Interviewer: The target is a YdhG-like domain-containing protein from Actinomycetes: MAQPTVEEFLADLQHPRADDVRRIRAAIMAGNAELTEHVKWKAPSFCSRGVDRVTFRLFPTDHLQLVFHRGVTPQDTEGFEFGDDAGLLRWVAPDRAVLTLGDPAEVAAQQQAIVALVNRWVAV

The starting nanobody, numbered sequentially along its chain, is: EVQLVESGGGVVQPGGSLRLSCAASGFTISKFILYWYRQAAGIERELIASILRDGSTYYVDSVKGRFTISRDNSENTMYLQMNSLRAEDTGLYYCAALRVNTYYGSGGDTKYWGQGTLVTVSS

Folding the sequences together gives this model.
């Protein structure tokens, strides 16, 4: 088997935050019918129009993160703009950011905002 | 010196109201996500409300409809309006402020905590 499905991957996942991974994955997929998902980089990855755009970072296990990106190929960032009015993203490049999912209560508090952010991100 | 200082706690009868304040000094709250937590005796601290930088709010079910979180960036203060108070609302109320750092690899996010203000809802 080359790659498990996201469902198969999550069924076998050994992670302290596995319930939050499942919950956030489900909310993201429910919030955008045009996203596809697959396992890449040993994590669930959400794709728009054939490009990986939001990917879980599951390791090290003391953090749970979503990486907002524009795929594996570097892109020209001239003129690229994206506003994070909610204050959830840590920017590591002009077009690459990390959202850290805090403890379970913070994740529950931010879930709707995270889904909205993903939907805006994949449209640019 | 960075501080968050809660005030406005006190003793109130069931059905009553209190307004808690959380005043920040040494930093500006405008770039922070703000939280209220409460802790009853012998229980772990629980998040009860949050407000994001853009004003979006969240409440746990037990306080939804009764409590309102707000922020006033010009006064560097956040508030929790508590209405229709119940005995189970008794506890120590903490504010917290989180800034997601934009500088990756510098040691992570910044989170500050207040020392708490006591709310007692007496029968």
């Amino acid at each position: 088997m080359a790659q498990p499905t996201v469902e198969e991957f999550l069924a076998d996942l050994q992670h302290p935050r596995a319930d939050d991974v499942r919950r956030i994955r489900a909310a993201i997929m429910a919030g955008n019918a045009e996203l596809t998902e697959h396992v890449k980089w040993k994590a669930p990855s959400f794709c728009s129009r054939g490009v990986d755009r939001v990917t879980f970072r599951l390791f090290p296990t003391d953090h749970l993160q979503l990486v907002f990106h524009r795929g594996v190929t570097p892109q020209d960032t001239e003129g690229f703009e994206f506003g994070d009015d909610a204050g959830l993203l840590r920017w590591v490049a002009p077009d690459r950011a990390v959202l850290t999912l805090g403890d379970p209560a913070e994740v529950a508090a931010q879930q709707q905002a995270i889904v909205a952010l993903v939907n805006r991100w994949v449209a640019v | 010196e960075v501080q968050l200082v809660e005030s406005g706690g006190g003793v109130v009868q069931p059905g009553g109201s209190l307004r808690l304040s959380c005043a920040a000094s040494g930093f500006t709250i405008s770039k922070f996500i703000l939280y209220w937590y409460r802790q009853a005796a012998g229980i772990e601290r629980e998040l009860i409300a949050s407000i994001l930088r853009d004003g979006s709010t969240y409440y746990v079910d037990s306080v939804k409809g009764r409590f309102t979180i707000s922020r006033d960036n010009s006064e560097n203060t956040m508030y929790l309006q508590m209405n229709s108070l119940r005995a189970e609302d008794t506890g120590l109320y903490y504010c917290a402020a989180l800034r997601v750092n934009t500088y990756y690899g510098s040691g992570g996010d910044t989170k500050y905590w207040g020392q708490g203000t006591l709310v007692t809802v007496s029968s």

Designer: Every structure here is a model, so each effect on binding is computed rather than measured.

Interviewer: Is binding lost with D109->T in the binder?

Designer: Yes, predicted binding declines. This CDR3 aspartate only grazes the target's R90 and T100, yet with threonine the binder cannot be placed reliably. A negative charge near R90 may help. The starting design stays.

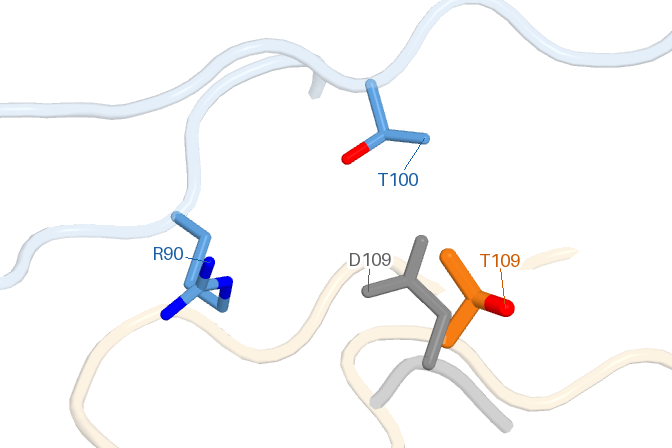
D109->T beside target R90 and T100, with the old side chain gray, the new one orange and target residues blue. Here and below, any dashes link polar atoms that lie close in one sampled model; the text follows the consensus of the predictions, so the two can differ.

Interviewer: If the R53->L mutant were built, would it beat the best design so far?

Designer: Probably not; they're predicted to be about even, so arginine stays. In CDR2, leucine keeps the backbone hydrogen bond to target A86 and the contact with G87, though it no longer rests against A86. The positive charge seems dispensable.

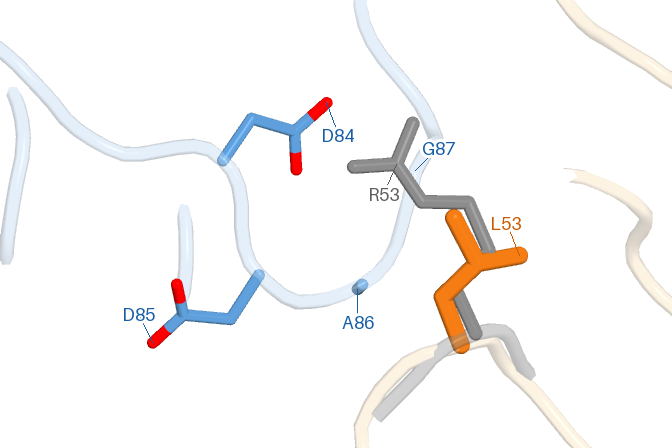
R53->L with target D84, D85, A86 and G87.

Interviewer: Does the D109->I mutant bind more tightly than the best design so far?

Designer: No, less tightly in the prediction. Aspartate's light contacts with target R90 and T100 again give way to an uncertain placement. Isoleucine and threonine are both uncharged and branched near the backbone, so either lost charge or altered loop shape could be responsible.

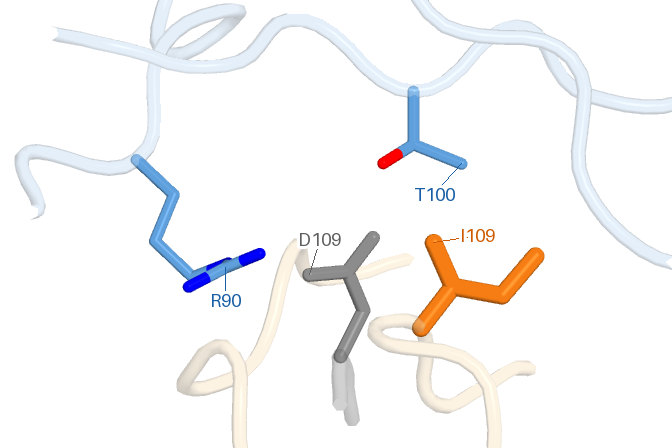
D109->I with target R90 and T100.

Interviewer: In which direction does Y35->K push binding?

Designer: Downward, as modelled. The CDR1 tyrosine lies against E106 and hydrogen-bonds to Q110 on a target helix. Lysine might seem a natural partner for glutamate, but the mutant has no dependable bound arrangement. A flexible, charged chain apparently cannot stand in for the ring and its hydroxyl.

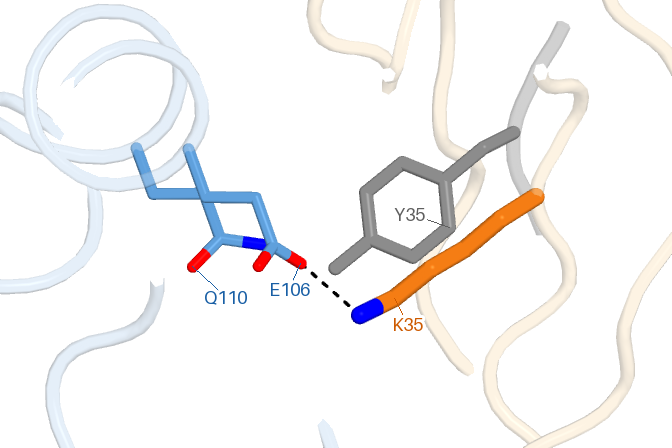
Y35->K with target E106 and Q110.

Interviewer: Does the nanobody bind better with Y35->F/Y103->P?

Designer: No, it's predicted to bind worse, and its position becomes uncertain. Phenylalanine lacks the hydroxyl for bonding to target Q110, while proline constrains CDR3 where tyrosine brushes target W91. Because the replacements come together, neither can take the blame alone.

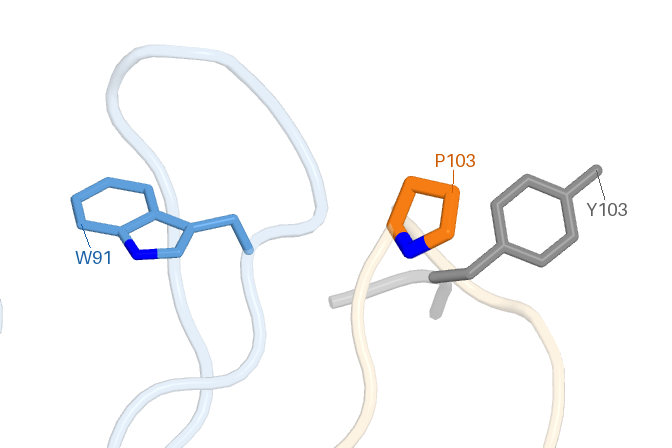
Y103->P laid onto the earlier design's pose, with target W91.

Interviewer: In what direction, if any, would K111->R move binding?

Designer: Upward, by a large predicted margin. Both residues form a salt bridge from CDR3 to target E106, but arginine's flat guanidinium group may meet the carboxylate with better geometry. Binder Y35 also gains a hydrogen bond to E106, while binder Y58 loses contact with target A108. This becomes the best design so far.

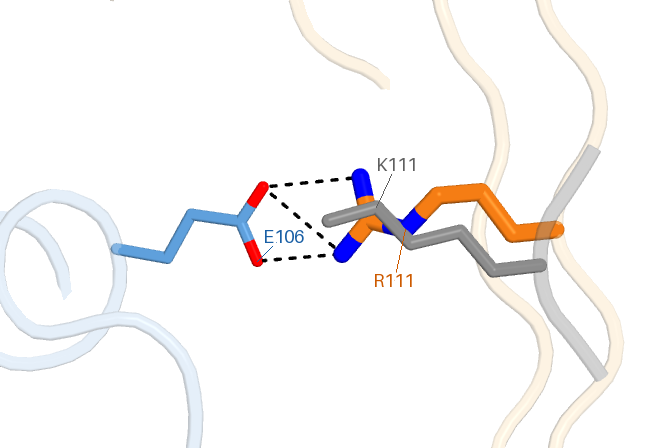
K111->R with target E106.

Interviewer: Is binding lost when G108->P is added to that binder?

Designer: Yes, predicted binding falls steeply, and the mutant has no trustworthy placement. The glycine makes no consistent target contact, so lost contacts don't explain it. CDR3 may need a backbone bend here that proline cannot adopt.

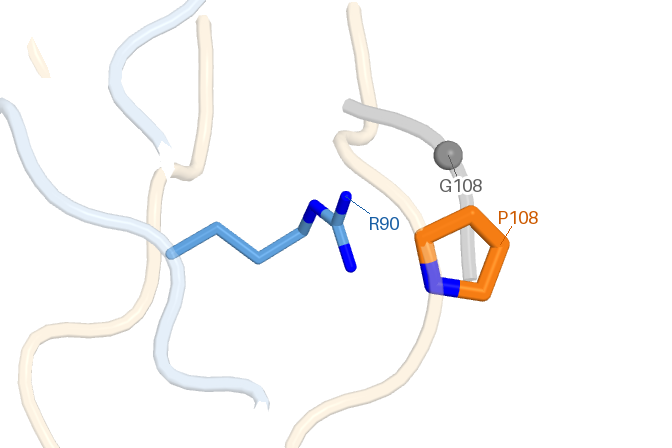
G108->P with target R90.

Interviewer: Would a Y104->P mutant beat the best design so far?

Designer: Probably not; it's expected to fall far short. This CDR3 tyrosine lies against target W91, V92 and A93, and with proline no convincing complex emerges. Proline removes both the aromatic ring and the backbone NH, either of which could matter beside a target strand.

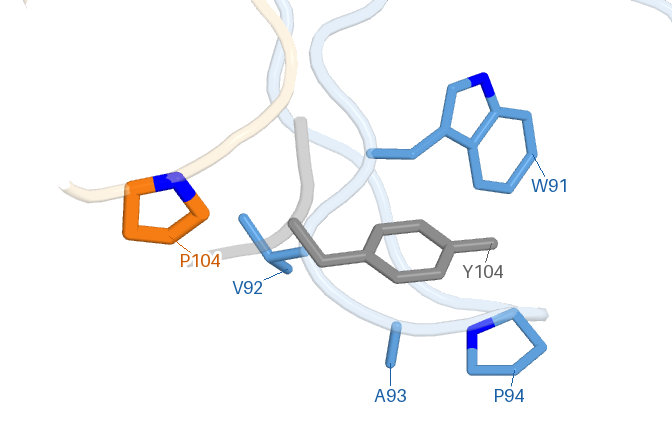
Y104->P laid onto the earlier design's pose, with target W91, V92, A93 and P94.

Interviewer: Does R53->L/T102->P bind more tightly than the best design so far?

Designer: Yes, more tightly by prediction, and both replacements carry forward. Leucine stays against target A86 and G87 but gives up arginine's hydrogen bonds to the backbones of D84 and A86. In CDR3, threonine only skims target L89 and W91, whereas proline's backbone carbonyl accepts a hydrogen bond from the W91 backbone. Meanwhile, binder V100 loses contact with target R90, and binder Y104 stops leaning on target W91 and A93. This mutant alone cannot divide the credit.

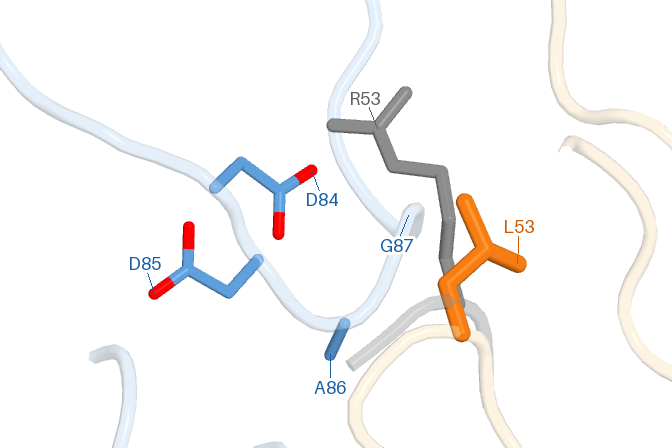
R53->L with target D84, D85, A86 and G87.

Interviewer: Which way does D54->N push binding?

Designer: Upward in the prediction, making this the best design so far. The CDR2 contacts are unchanged: a backbone hydrogen bond to target D85, and close contact with D85 and A86. Asparagine is about the size of aspartate but neutral, so it plausibly relieves repulsion from this acidic loop.

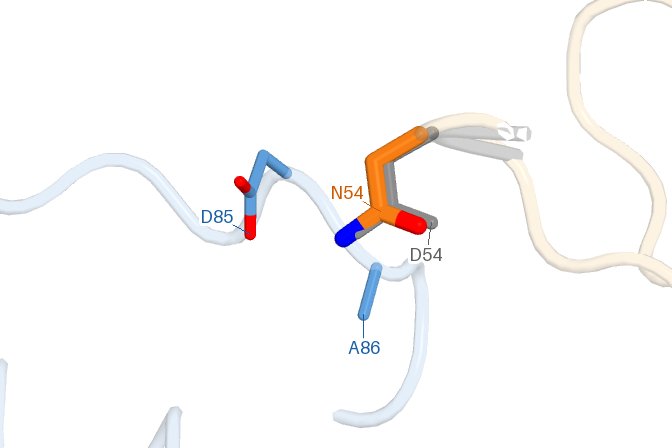
D54->N with target D85 and A86.

Interviewer: Does the nanobody bind better with Y35->H/G105->Y?

Designer: No, far worse, as computed. Histidine loses the tyrosine's hold on target E106 and Q110. In CDR3, glycine just reaches target R90, and the tyrosine replacing it finds no lasting partner. Binder Y37 also loses its hydrogen bond to E106, although binder Y58 regains target A108. A loosened grip on the helix is a plausible cause, but the two replacements aren't separated.

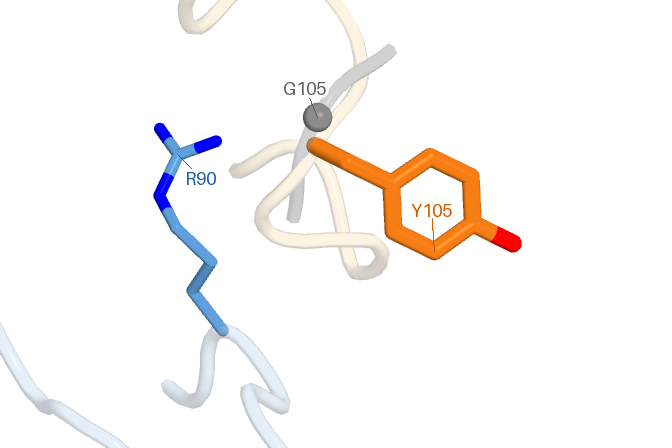
G105->Y with target R90.

Interviewer: Where, if anywhere, would S50->Y move binding?

Designer: Sharply downward, the prediction says. The CDR2 serine hardly meets target A109, while tyrosine hydrogen-bonds to its backbone and presses against A109 and Q110. However, the binder shifts, and its G107 loses a backbone hydrogen bond to target R90. The added bulk seems to buy local contacts at the expense of the overall fit.

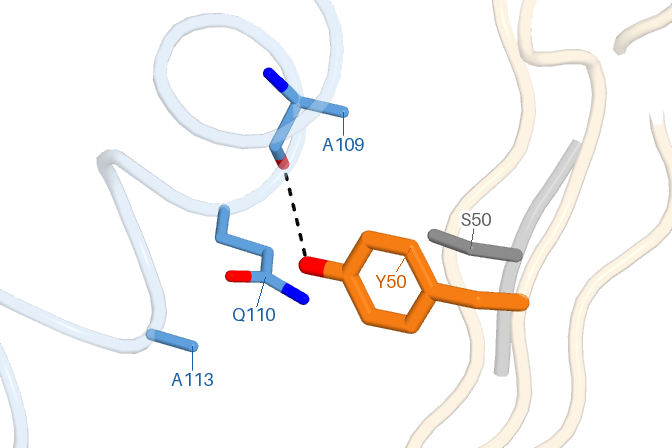
S50->Y with target A109, Q110 and A113.

Interviewer: Is binding lost on going back with P102->T?

Designer: Yes, modelled binding declines. The backbone bond to target W91 gives way to glancing contacts with L89 and W91, even though binder V100 regains target L89 and R90, and binder Y104 regains target A93. This reversal isolates a benefit from proline, which may hold the loop in shape for pairing with the strand.

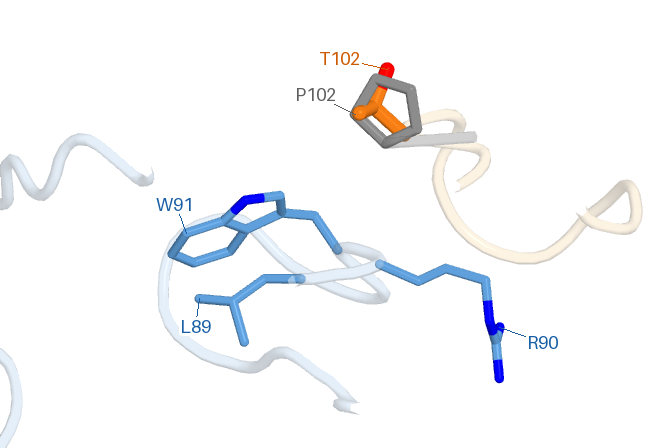
P102->T with target L89, R90 and W91.

Interviewer: If built, would L53->A beat the best design so far?

Designer: Probably not; it's predicted to fall short. Alanine makes a backbone hydrogen bond to target A86 but loses leucine's contact with G87. Arginine and leucine both reach that glycine, which suggests that side-chain length matters here.

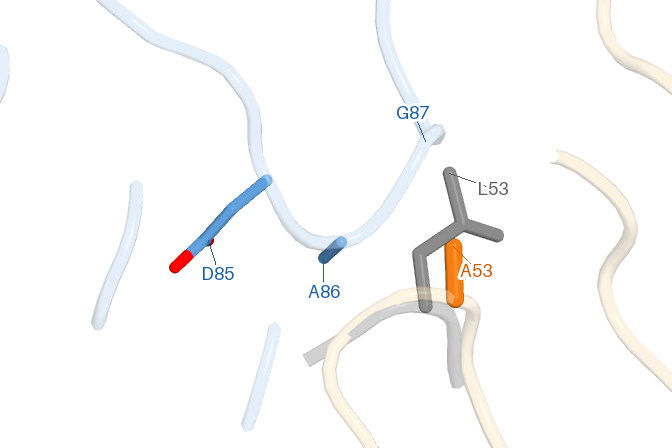
L53->A with target D85, A86 and G87.

Interviewer: Does the N54->Y mutant bind more tightly than the best design so far?

Designer: No, less tightly, as modelled. Tyrosine still touches target D85 but loses asparagine's backbone bond to it and the contact with A86. Being neutral is apparently not enough, and the residue probably must also be compact.

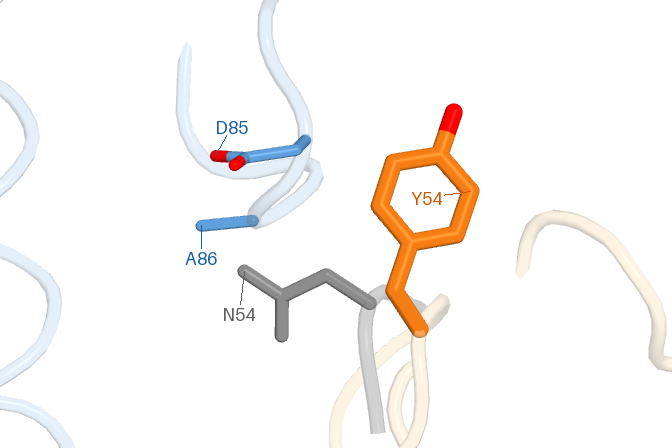
N54->Y with target D85 and A86.

Interviewer: In which direction does Y104->P push binding in the current design?

Designer: Far downward in the prediction, again with no reliable placement. Here the tyrosine rests on target V92 and shares a backbone hydrogen bond with W91. Proline probably disrupts that pairing as well as removing the ring.

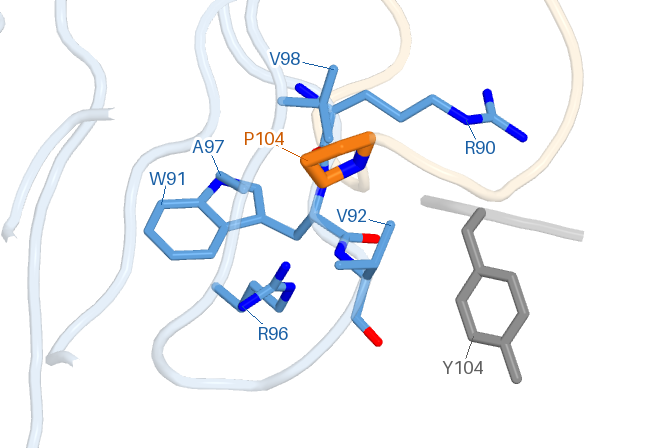
Y104->P laid onto the earlier design's pose, with target R90, W91, V92, R96, A97 and V98.

Interviewer: Which design is best overall?

Designer: The one carrying R53->L/D54->N/T102->P/K111->R, which has a confidently modelled interface and is predicted to bind far better than the start. Its sequence is: EVQLVESGGGVVQPGGSLRLSCAASGFTISKFILYWYRQAAGIERELIASILLNGSTYYVDSVKGRFTISRDNSENTMYLQMNSLRAEDTGLYYCAALRVNPYYGSGGDTRYWGQGTLVTVSS

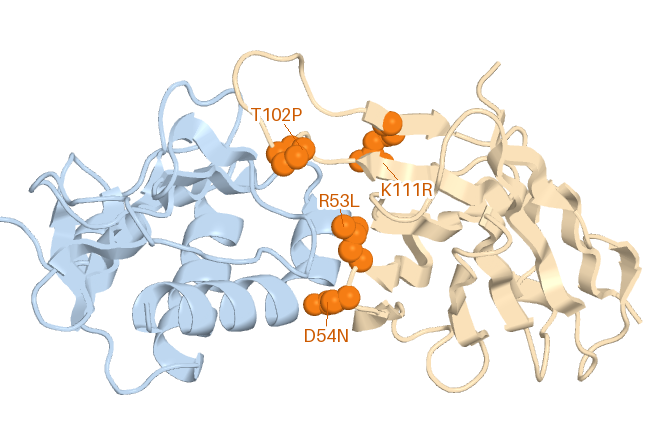
The final complex, with the target pale blue, the binder pale orange and side chains that differ from the start as orange spheres.

Interviewer: What does this target want from a binder?

Designer: At the target's helix, the predictions favor arginine at binder position 111 for the salt bridge to E106, with tyrosines at 35 and 37 bonding to target Q110 and E106, respectively. Binder L47 and Y58 add contacts along that helix.

At the target's D85 to G87 loop, they favor a long side chain such as leucine at binder position 53 and a compact, neutral asparagine at 54.

At the target's strand, they favor binder P102 and Y104 pairing with the backbone of W91, flanked by binder V100 against target L88 and binder G107 bonded to target R90.

In the binder, they argue against bulky tyrosine at 50 or 54, alanine at 53, and giving up Y35 or D109. Proline depends on position: it is favored at 102, where it bonds to the strand, and strongly disfavored at 104 and 108.